The binder covered a surface formed by a short sheet, a helix and the loops around them on a HicA family toxin from a type II toxin-antitoxin system of Leptospira. The binder itself was a helical miniprotein of 71 residues. All structures and all effects on binding described here were computed, not measured.

Target sequence: MSSFNTKEMMSSLVRKGFVEQPARDHHFYFFYYKGKKTNIFTKISHGSDYKEYRDRLFSSVKKQLRFKTNEDLKKFSECTFTEEQYIKLLQEEGLIENDENSSLDPSH

Starting binder: GLSDDEIVDLANRFMRAAADILLDGDFSQTRTAIDLYRILVRALKEEEDTEILSHTEDLYRDVMAAVRAHQ

Structure prediction before any mutation:
């Protein structure tokens, strides 16, 4: 059974290129790639009653961030999964463009 | 009932609709948010999952406050 600390996760999201967009008491985090907002986002609640996500909340965030394993989400929350690794994960899943293909195709 | 994956999928769809309303002012998503909320809350109460239910209800409260203010 896995869980993450919400304060750690919020800090990690910002360090990995997510941009916080608050709405009232809700903290949405959207992944931006090359200055463009992607469809990848999550919401992290915090406060005295929301110190940790586990179970279905953990699984929700795992799916929202496109992780296949609990271990990788846990590493992401603890900053042992880098922004570069996250970008590569998303490129491998076809969720953001691969820079090599983009630079080779458009001219001709 | 619904499986864990189905509940997680519903919760994520509800969160998307809520974000569209709260962040983008896309009130065309109001019916979607209401319908997803009703299905999701029913499933969560049957599973007695009080943690995700509380998160869902908190978000819905603010969605509906925004909808009411728009009207």
């Amino acid at each position: 059974m896995s869980s993450f600390n919400t304060k750690e996760m919020m800090s990690s999201l910002v360090r990995k290129g997510f941009v916080e967009q608050p709405a009232r008491d809700h903290h949405f985090y959207f992944f931006y790639y090359k200055g463009k907002k992607t469809n990848i986002f999550t919401k992290i609640s915090h406060g005295s009653d929301y110190k940790e996500y586990r179970d279905r909340l953990f699984s929700s965030v795992k799916k929202q961030l496109r992780f296949k394993t609990n271990e990788d989400l846990k590493k992401f929350s603890e900053c042992t999964f880098t922004e570069e690794q996250y970008i590569k994960l998303l490129q491998e899943e076809g969720l953001i463009e691969n820079d090599e293909n983009s630079s080779l195709d458009p001219s001709h | 009932g619904l499986s864990d994956d189905e509940i997680v999928d519903l919760a994520n769809r509800f969160m998307r609709a809520a974000a569209d309303i709260l962040l983008d002012g896309d009130f065309s998503q109001t019916r979607t948010a209401i319908d997803l909320y009703r299905i999701l809350v029913r499933a969560l109460k049957e599973e007695e999952d009080t943690e995700i239910l509380s998160h869902t209800e908190d978000l819905y409260r603010d969605v509906m406050a925004a909808v009411r203010a728009h009207q």

Each candidate was made from, and compared with, the template, meaning the best design up to that point. Mutations always refer to the binder.

## Candidate 1: Ala19Ile

Ala19, in the binder's first helix, rested against the target's Phe28 and Phe41. The binder was altered by Ala19Ile, and its predicted grip was thereby greatly loosened. Isoleucine reached target Phe30 as well, but binder Met15 lost target Thr42. A branched side chain was probably too bulky here, holding the helix off the aromatic patch.

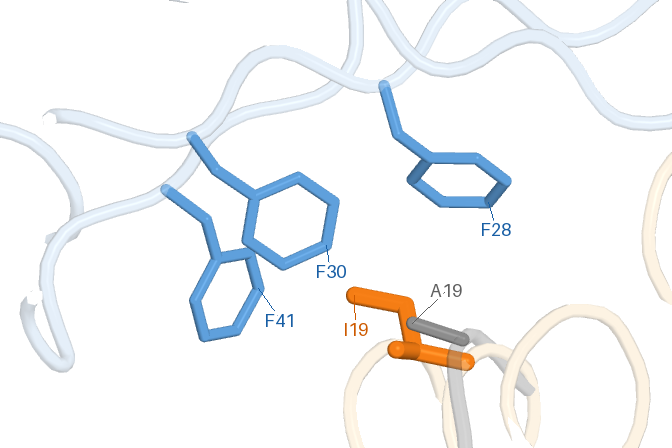
Ala19Ile with target Phe28, Phe30 and Phe41; close-ups show the old side chain in gray, the new in orange and target residues in blue. These views use one predicted model apiece and draw its polar contacts as dashes; the text counts only contacts that most of the models share.

## Candidate 2: Met15Gln

Met15, a turn earlier, lay against the target's Phe41, Thr42, Lys43 and Gln64. Introducing Met15Gln increased the predicted affinity, and this candidate became the template. Glutamine still touched Phe41 and Lys43 and added a hydrogen bond to Gln64. Binder Asn12 also gained hydrogen bonds to target Ser60, and binder Asp5 a salt bridge to target Lys63, though Ala19 left target Phe41. An amide seemed to suit this partly polar site better than methionine.

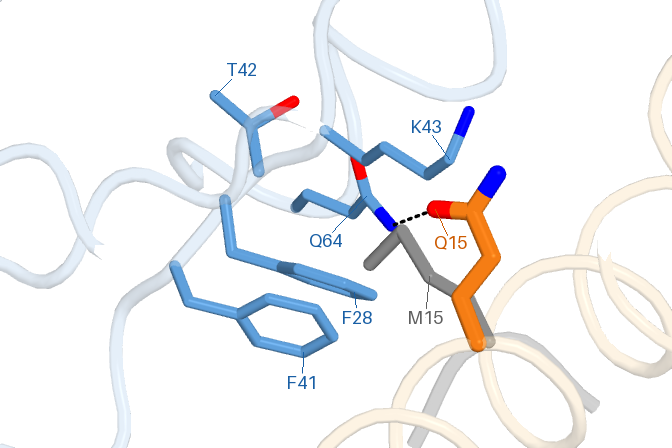
Met15Gln with target Phe28, Phe41, Thr42, Lys43 and Gln64.

## Candidate 3: Asp4Leu

Asp4, near the start of the first helix, formed a salt bridge with the target's Arg56. Under Asp4Leu, computed affinity went down. Leucine touched the arginine but could not pair with its charge, and binder Ile7 and Val8 lost contact with it. The salt bridge probably anchored this end of the helix.

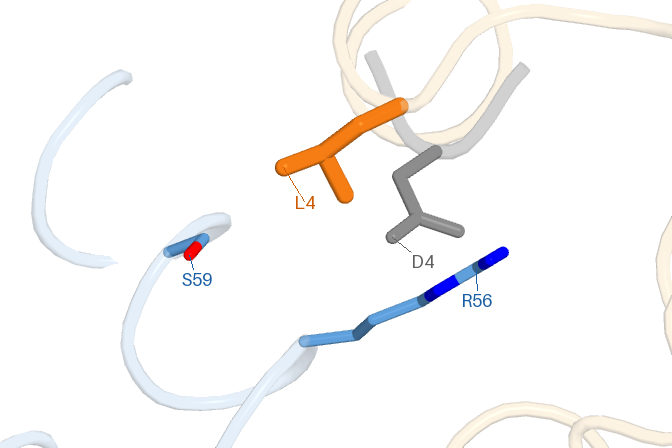
Asp4Leu with target Arg56 and Ser59.

## Candidate 4: Arg16Leu

Arg16, midway along the first helix, hydrogen-bonded to the backbone of target Asn39 and leaned on target Phe41. With Arg16Leu, the modelled grip loosened. Leucine kept only Phe41, while binder Val8 lost target Arg56 and binder Asn12 lost its backbone hydrogen bond and packing with target Ser60. This wider shift may have mattered more than the arginine's own bond.

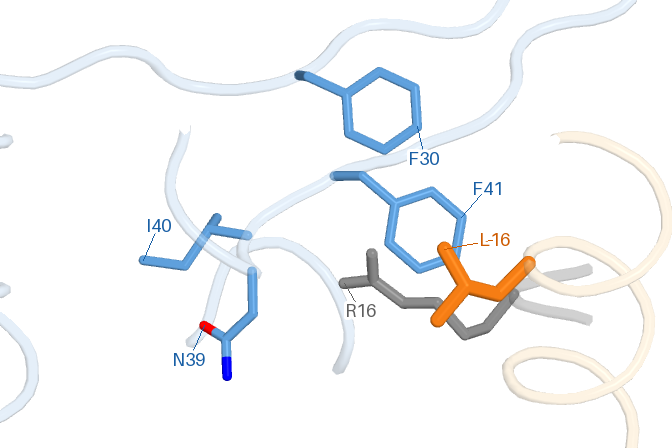
Arg16Leu with target Phe30, Asn39, Ile40 and Phe41.

## Candidate 5: Asp4Glu/Asp62Asn

Asp4 paired with target Arg56, while Asp62, in the third helix, made a salt bridge with target Arg24 and a hydrogen bond with target His26. Introducing Asp4Glu/Asp62Asn sharply decreased the predicted affinity. The longer Glu4 switched to target Lys63, which binder Asp5 gave up, and neutral Asn62 only grazed target Asp25 and His26. Both original charge pairs were gone, so either mutation could have been responsible.

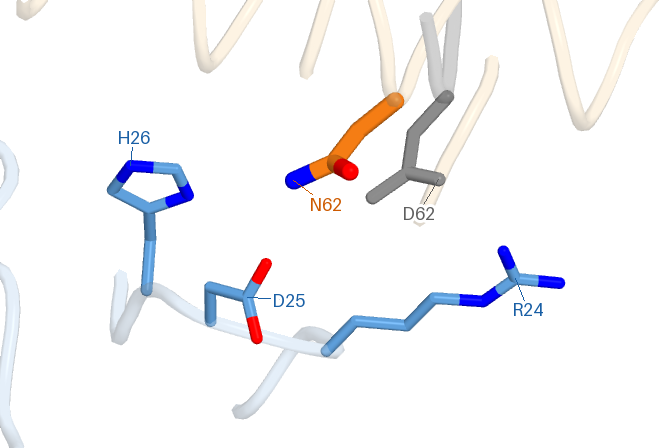
Asp62Asn with target Arg24, Asp25 and His26.

## Candidate 6: Asp9Glu/Glu47Lys

Asp9, in the first helix, was salt-bridged to target Lys63, and Glu47, in the second, to target Arg56. Under Asp9Glu/Glu47Lys, expected affinity went down steeply. Each new residue merely brushed its former partner. Lysine beside an arginine was plausibly repulsive, and glutamate perhaps too long for the Lys63 pairing, but the effects were not separated.

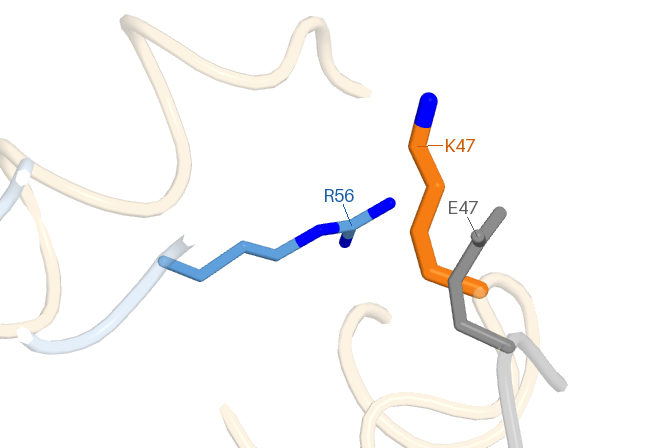
Glu47Lys with target Arg56.

## Candidate 7: Gln15Lys/Ser54Val

Gln15 touched target Phe41 and Lys43 and hydrogen-bonded to target Gln64; Ser54, in the third helix, was only just within reach of target Tyr50. The binder was altered by Gln15Lys/Ser54Val, and its predicted grip became far looser. No reliable binding position emerged, so there were no contacts to interpret. A positive charge beside target Lys43 was one possible cause, though the valine could not be excluded.

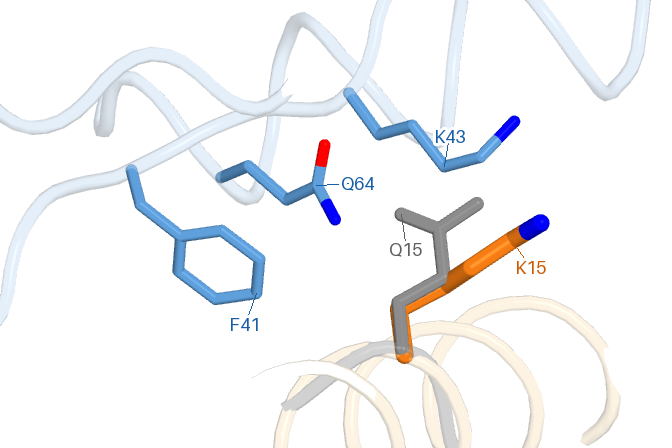
Gln15Lys, laid onto the template's pose, with target Phe41, Lys43 and Gln64.

## Candidate 8: Ala11Ile

Ala11, in the first helix, had no consistent contact with the target. Introducing Ala11Ile increased the computed affinity, and the mutation joined the template. Isoleucine only skimmed target Ser60, and binder Glu51 lost target Leu57, so the contacts did not explain the gain. The larger side chain may have filled space beside the interface or steadied the binder's helices.

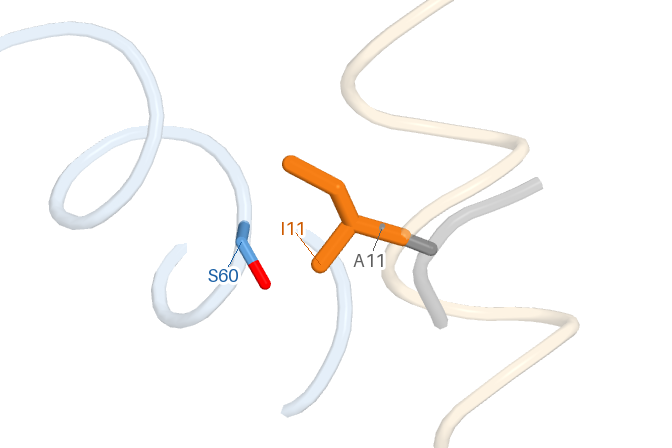
Ala11Ile with target Ser60.

## Candidate 9: Ile39Arg/His55Leu

Ile39, in the second helix, made no lasting target contact, and His55, in the third, lay against target Tyr50. Under Ile39Arg/His55Leu, predicted affinity went up, and both mutations were carried forward. Arg39 also stayed clear of the target, while Leu55 touched both Tyr50 and Leu57. Leucine plausibly suited that hydrophobic pair, but neither mutation was tested alone, and an indirect effect of the arginine remained possible.

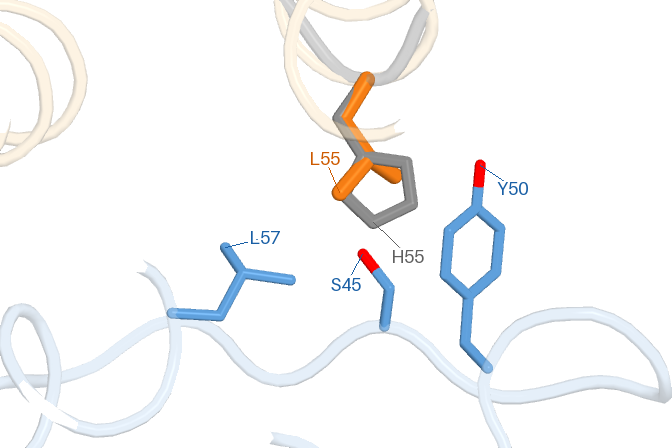
His55Leu with target Ser45, Tyr50 and Leu57.

## Candidate 10: Glu51Asp

Glu51, early in the third helix, rested on target Tyr50. Glu51Asp left the modelled grip about as it was, and the template was kept. The shorter aspartate hardly reached the tyrosine, suggesting that this contact contributed little.

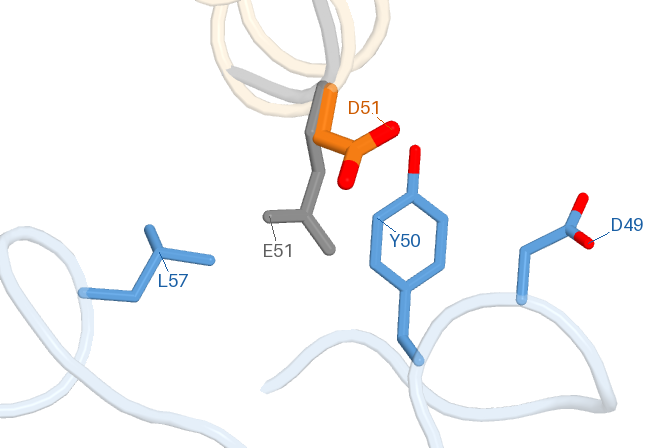
Glu51Asp with target Asp49, Tyr50 and Leu57.

## Candidate 11: Asn12His

Asn12, in the first helix, hydrogen-bonded to target Gln64 and to both the side chain and backbone of target Ser60. Introducing Asn12His left predicted affinity essentially unchanged, and it was not adopted. Histidine gave up Ser60 but kept the Gln64 bond and settled against target Phe41. That packing may have offset the losses, which included binder Arg16's bond to target Asn39.

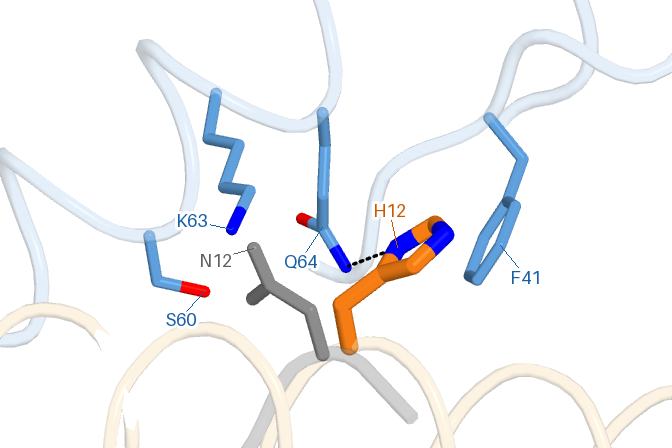
Asn12His with target Phe41, Ser60, Lys63 and Gln64.

## Candidate 12: Ile11Val

Ile11 made glancing contact with target Ser60. Under Ile11Val, computed affinity held roughly steady, so isoleucine stayed. Valine brushed the same serine, and binder Glu51 regained target Leu57. Either branched hydrophobic residue apparently served here.

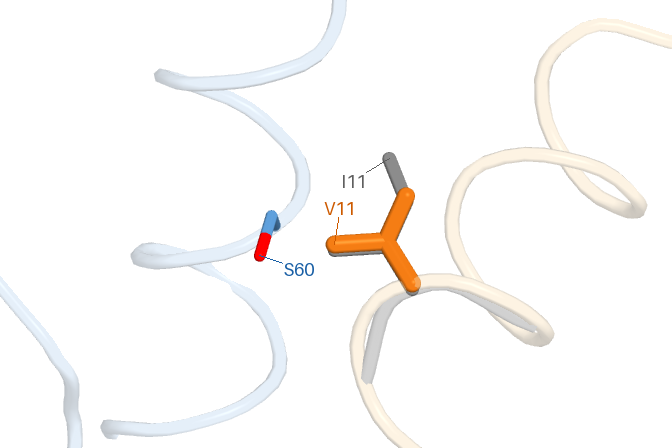
Ile11Val with target Ser60.

## Candidate 13: Val8Thr/Asn12Gln

Val8, in the first helix, sat against target Arg56, Ser59, Ser60 and Lys63, while Asn12 hydrogen-bonded to target Ser60 and Gln64. The binder was altered by Val8Thr/Asn12Gln, and its predicted grip was loosened. Threonine kept only Ser60 and Lys63. Glutamine touched target Phe41 and Gln64 without hydrogen bonding, and binder Asp24 lost its salt bridge to target Lys37. Reduced packing, lost polar bonds or both could have accounted for the drop.

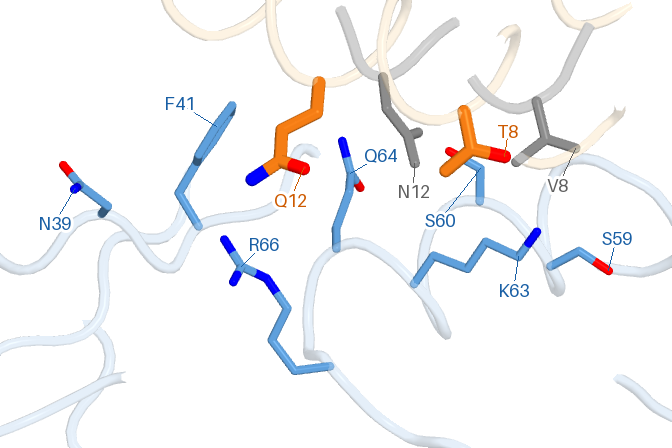
Val8Thr/Asn12Gln with target Asn39, Phe41, Ser59, Ser60, Lys63, Gln64 and Arg66.

## Candidate 14: Leu23Arg

Leu23, late in the first helix, covered target Gln21, Phe28 and Phe30. Introducing Leu23Arg decreased the expected affinity. Arginine kept those contacts, reached target Pro22 and hydrogen-bonded to the Gln21 backbone. These additions probably did not repay the cost of putting a charged group over the aromatic patch.

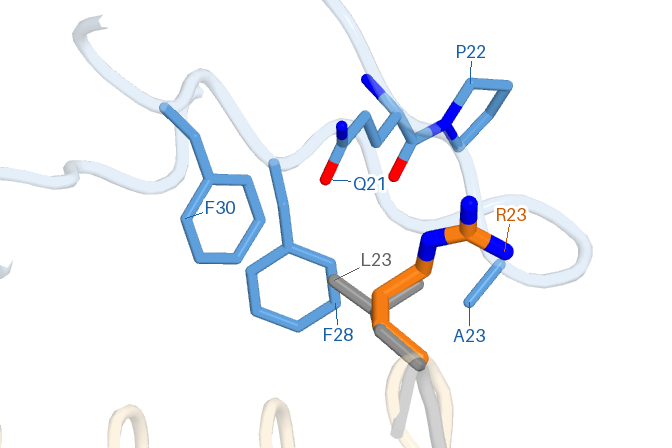
Leu23Arg with target Gln21, Pro22, Ala23, Phe28 and Phe30.

## Candidate 15: Asn12Lys

Asn12 linked target Ser60 and Gln64 through hydrogen bonds. Under Asn12Lys, predicted affinity fell steeply. The binder could not be placed on the target with confidence, so any explanation was tentative. Since histidine had been tolerated, lysine's length and its positive charge near target Lys63 were the likelier problems.

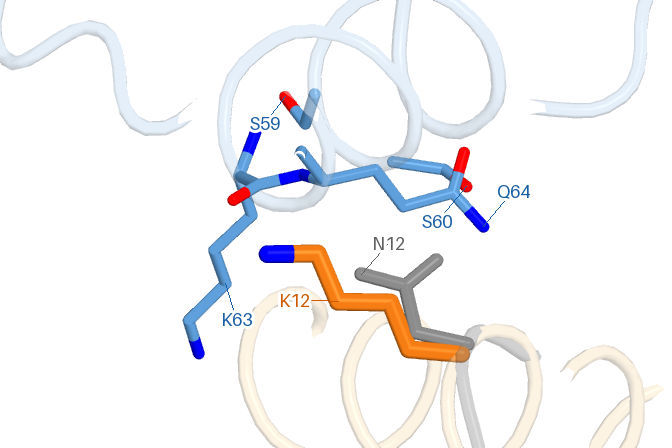
Asn12Lys, laid onto the template's pose, with target Ser59, Ser60, Lys63 and Gln64.

## Candidate 16: Asp58Phe

Asp58, in the third helix, lightly touched target His26. With Asp58Phe, the modelled grip stayed much the same, and the template stood. The ring lay against target Asp25 and His26, but this polar loop probably offered little reward for hydrophobic packing.

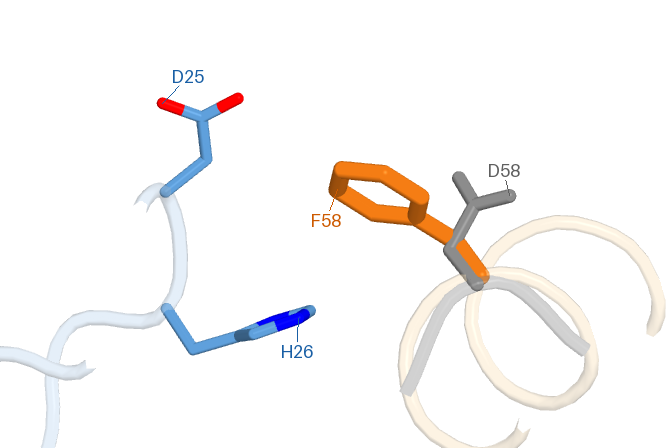
Asp58Phe with target Asp25 and His26.

## Candidate 17: Arg16Val

Arg16 touched target Asn39 and Phe41 and hydrogen-bonded to the Asn39 backbone. Introducing Arg16Val left predicted affinity about unchanged, and arginine was retained. Valine kept only Phe41, as leucine had, but disturbed no other contacts. The Asn39 bond thus seemed dispensable, and leucine's penalty may have reflected its shape or the earlier template.

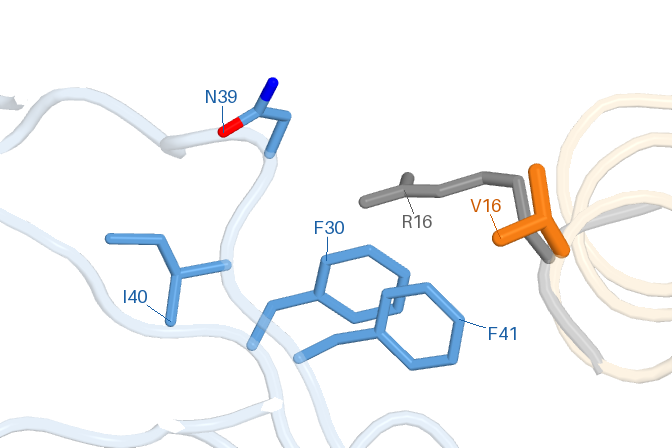
Arg16Val with target Phe30, Asn39, Ile40 and Phe41.

## Candidate 18: Glu51Arg

Glu51 lay against target Tyr50. Under Glu51Arg, computed affinity held about steady, and the template did not change. Arginine hydrogen-bonded to the backbone of target Asp49, and its own backbone bonded to Tyr50, while binder Asp24 lost its salt bridge to target Lys37. Tolerance of either charge suggested a peripheral position.

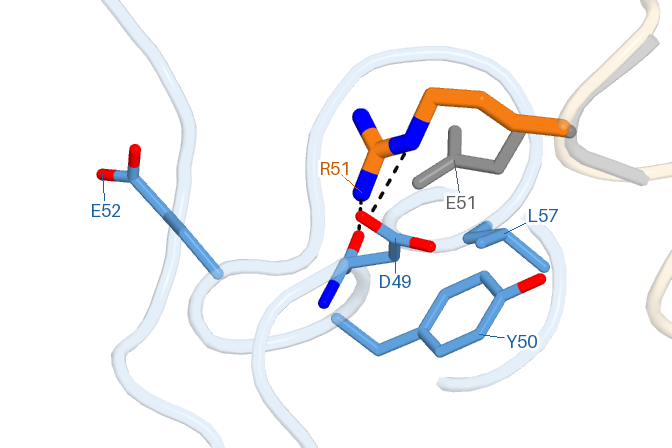
Glu51Arg with target Asp49, Tyr50, Glu52 and Leu57.

## Candidate 19: Asp62Tyr

Asp62 paired with target Arg24 and hydrogen-bonded to target His26, despite sitting near the like charge of target Asp25. The binder was altered by Asp62Tyr, and its predicted grip was loosened. Tyrosine touched Arg24 and His26 but made neither polar bond, and binder Leu22 lost target Ala23. Aspartate's bonds apparently outweighed the nearby repulsion.

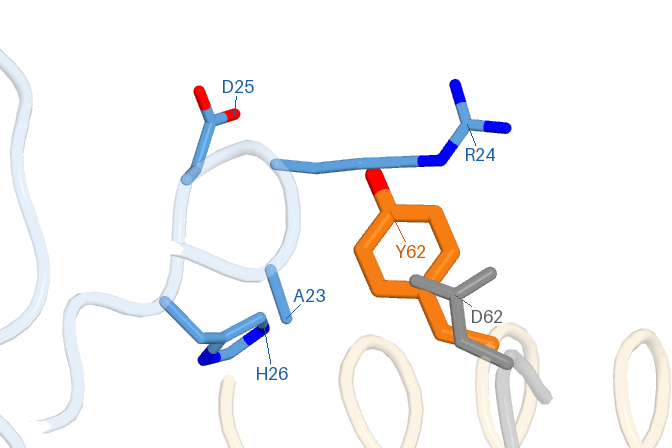
Asp62Tyr with target Ala23, Arg24, Asp25 and His26.

## Best design and what the target favored

Candidate 9 was the best design, carrying Ala11Ile/Met15Gln/Ile39Arg/His55Leu. It was predicted to bind far better than the starting binder, with a confidently modelled interface.

Final binder: GLSDDEIVDLINRFQRAAADILLDGDFSQTRTAIDLYRRLVRALKEEEDTEILSLTEDLYRDVMAAVRAHQ

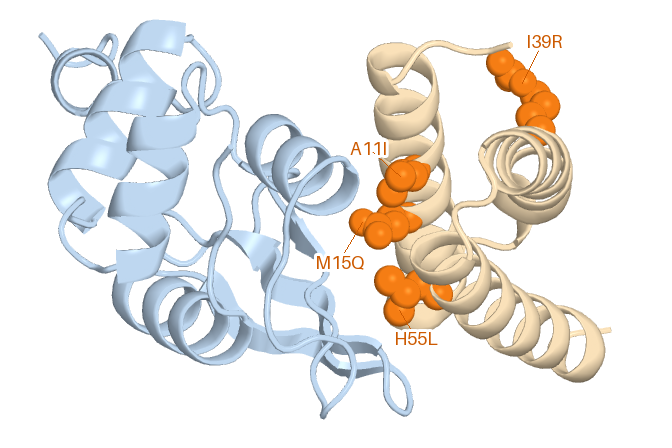
The final complex, with the target in pale blue, the binder in pale orange and side chains that differ from the start as orange spheres.

The predictions favored acidic binder residues facing the target's basic ones: Asp4, Glu47 and Asp49 around Arg56, Asp9 at Lys63, and Asp62 at Arg24. The evidence was clearest for Asp4 and Asp62, as Asp9 and Glu47 were only changed together and Asp49 was never changed. Near target Ser60 and Gln64, they favored neutral hydrogen bonders, with glutamine at binder position 15 and asparagine or histidine at 12.

Hydrophobic residues had to fit their sites. The best models had a small alanine at binder position 19 and leucine at 23 over the target's phenylalanines, valine at 8 against its helix, and isoleucine or valine at 11. Leu55, which arrived together with Arg39, covered target Tyr50 and Leu57. Binder positions 51 and 58 tolerated the changes tried, and 16 accepted valine, although leucine had fared worse.

The predictions argued against bulk at binder position 19, arginine at 23, lysine at 12 and possibly at 15 and 47, and any trade of the salt bridges at 4 and 62 for packing alone.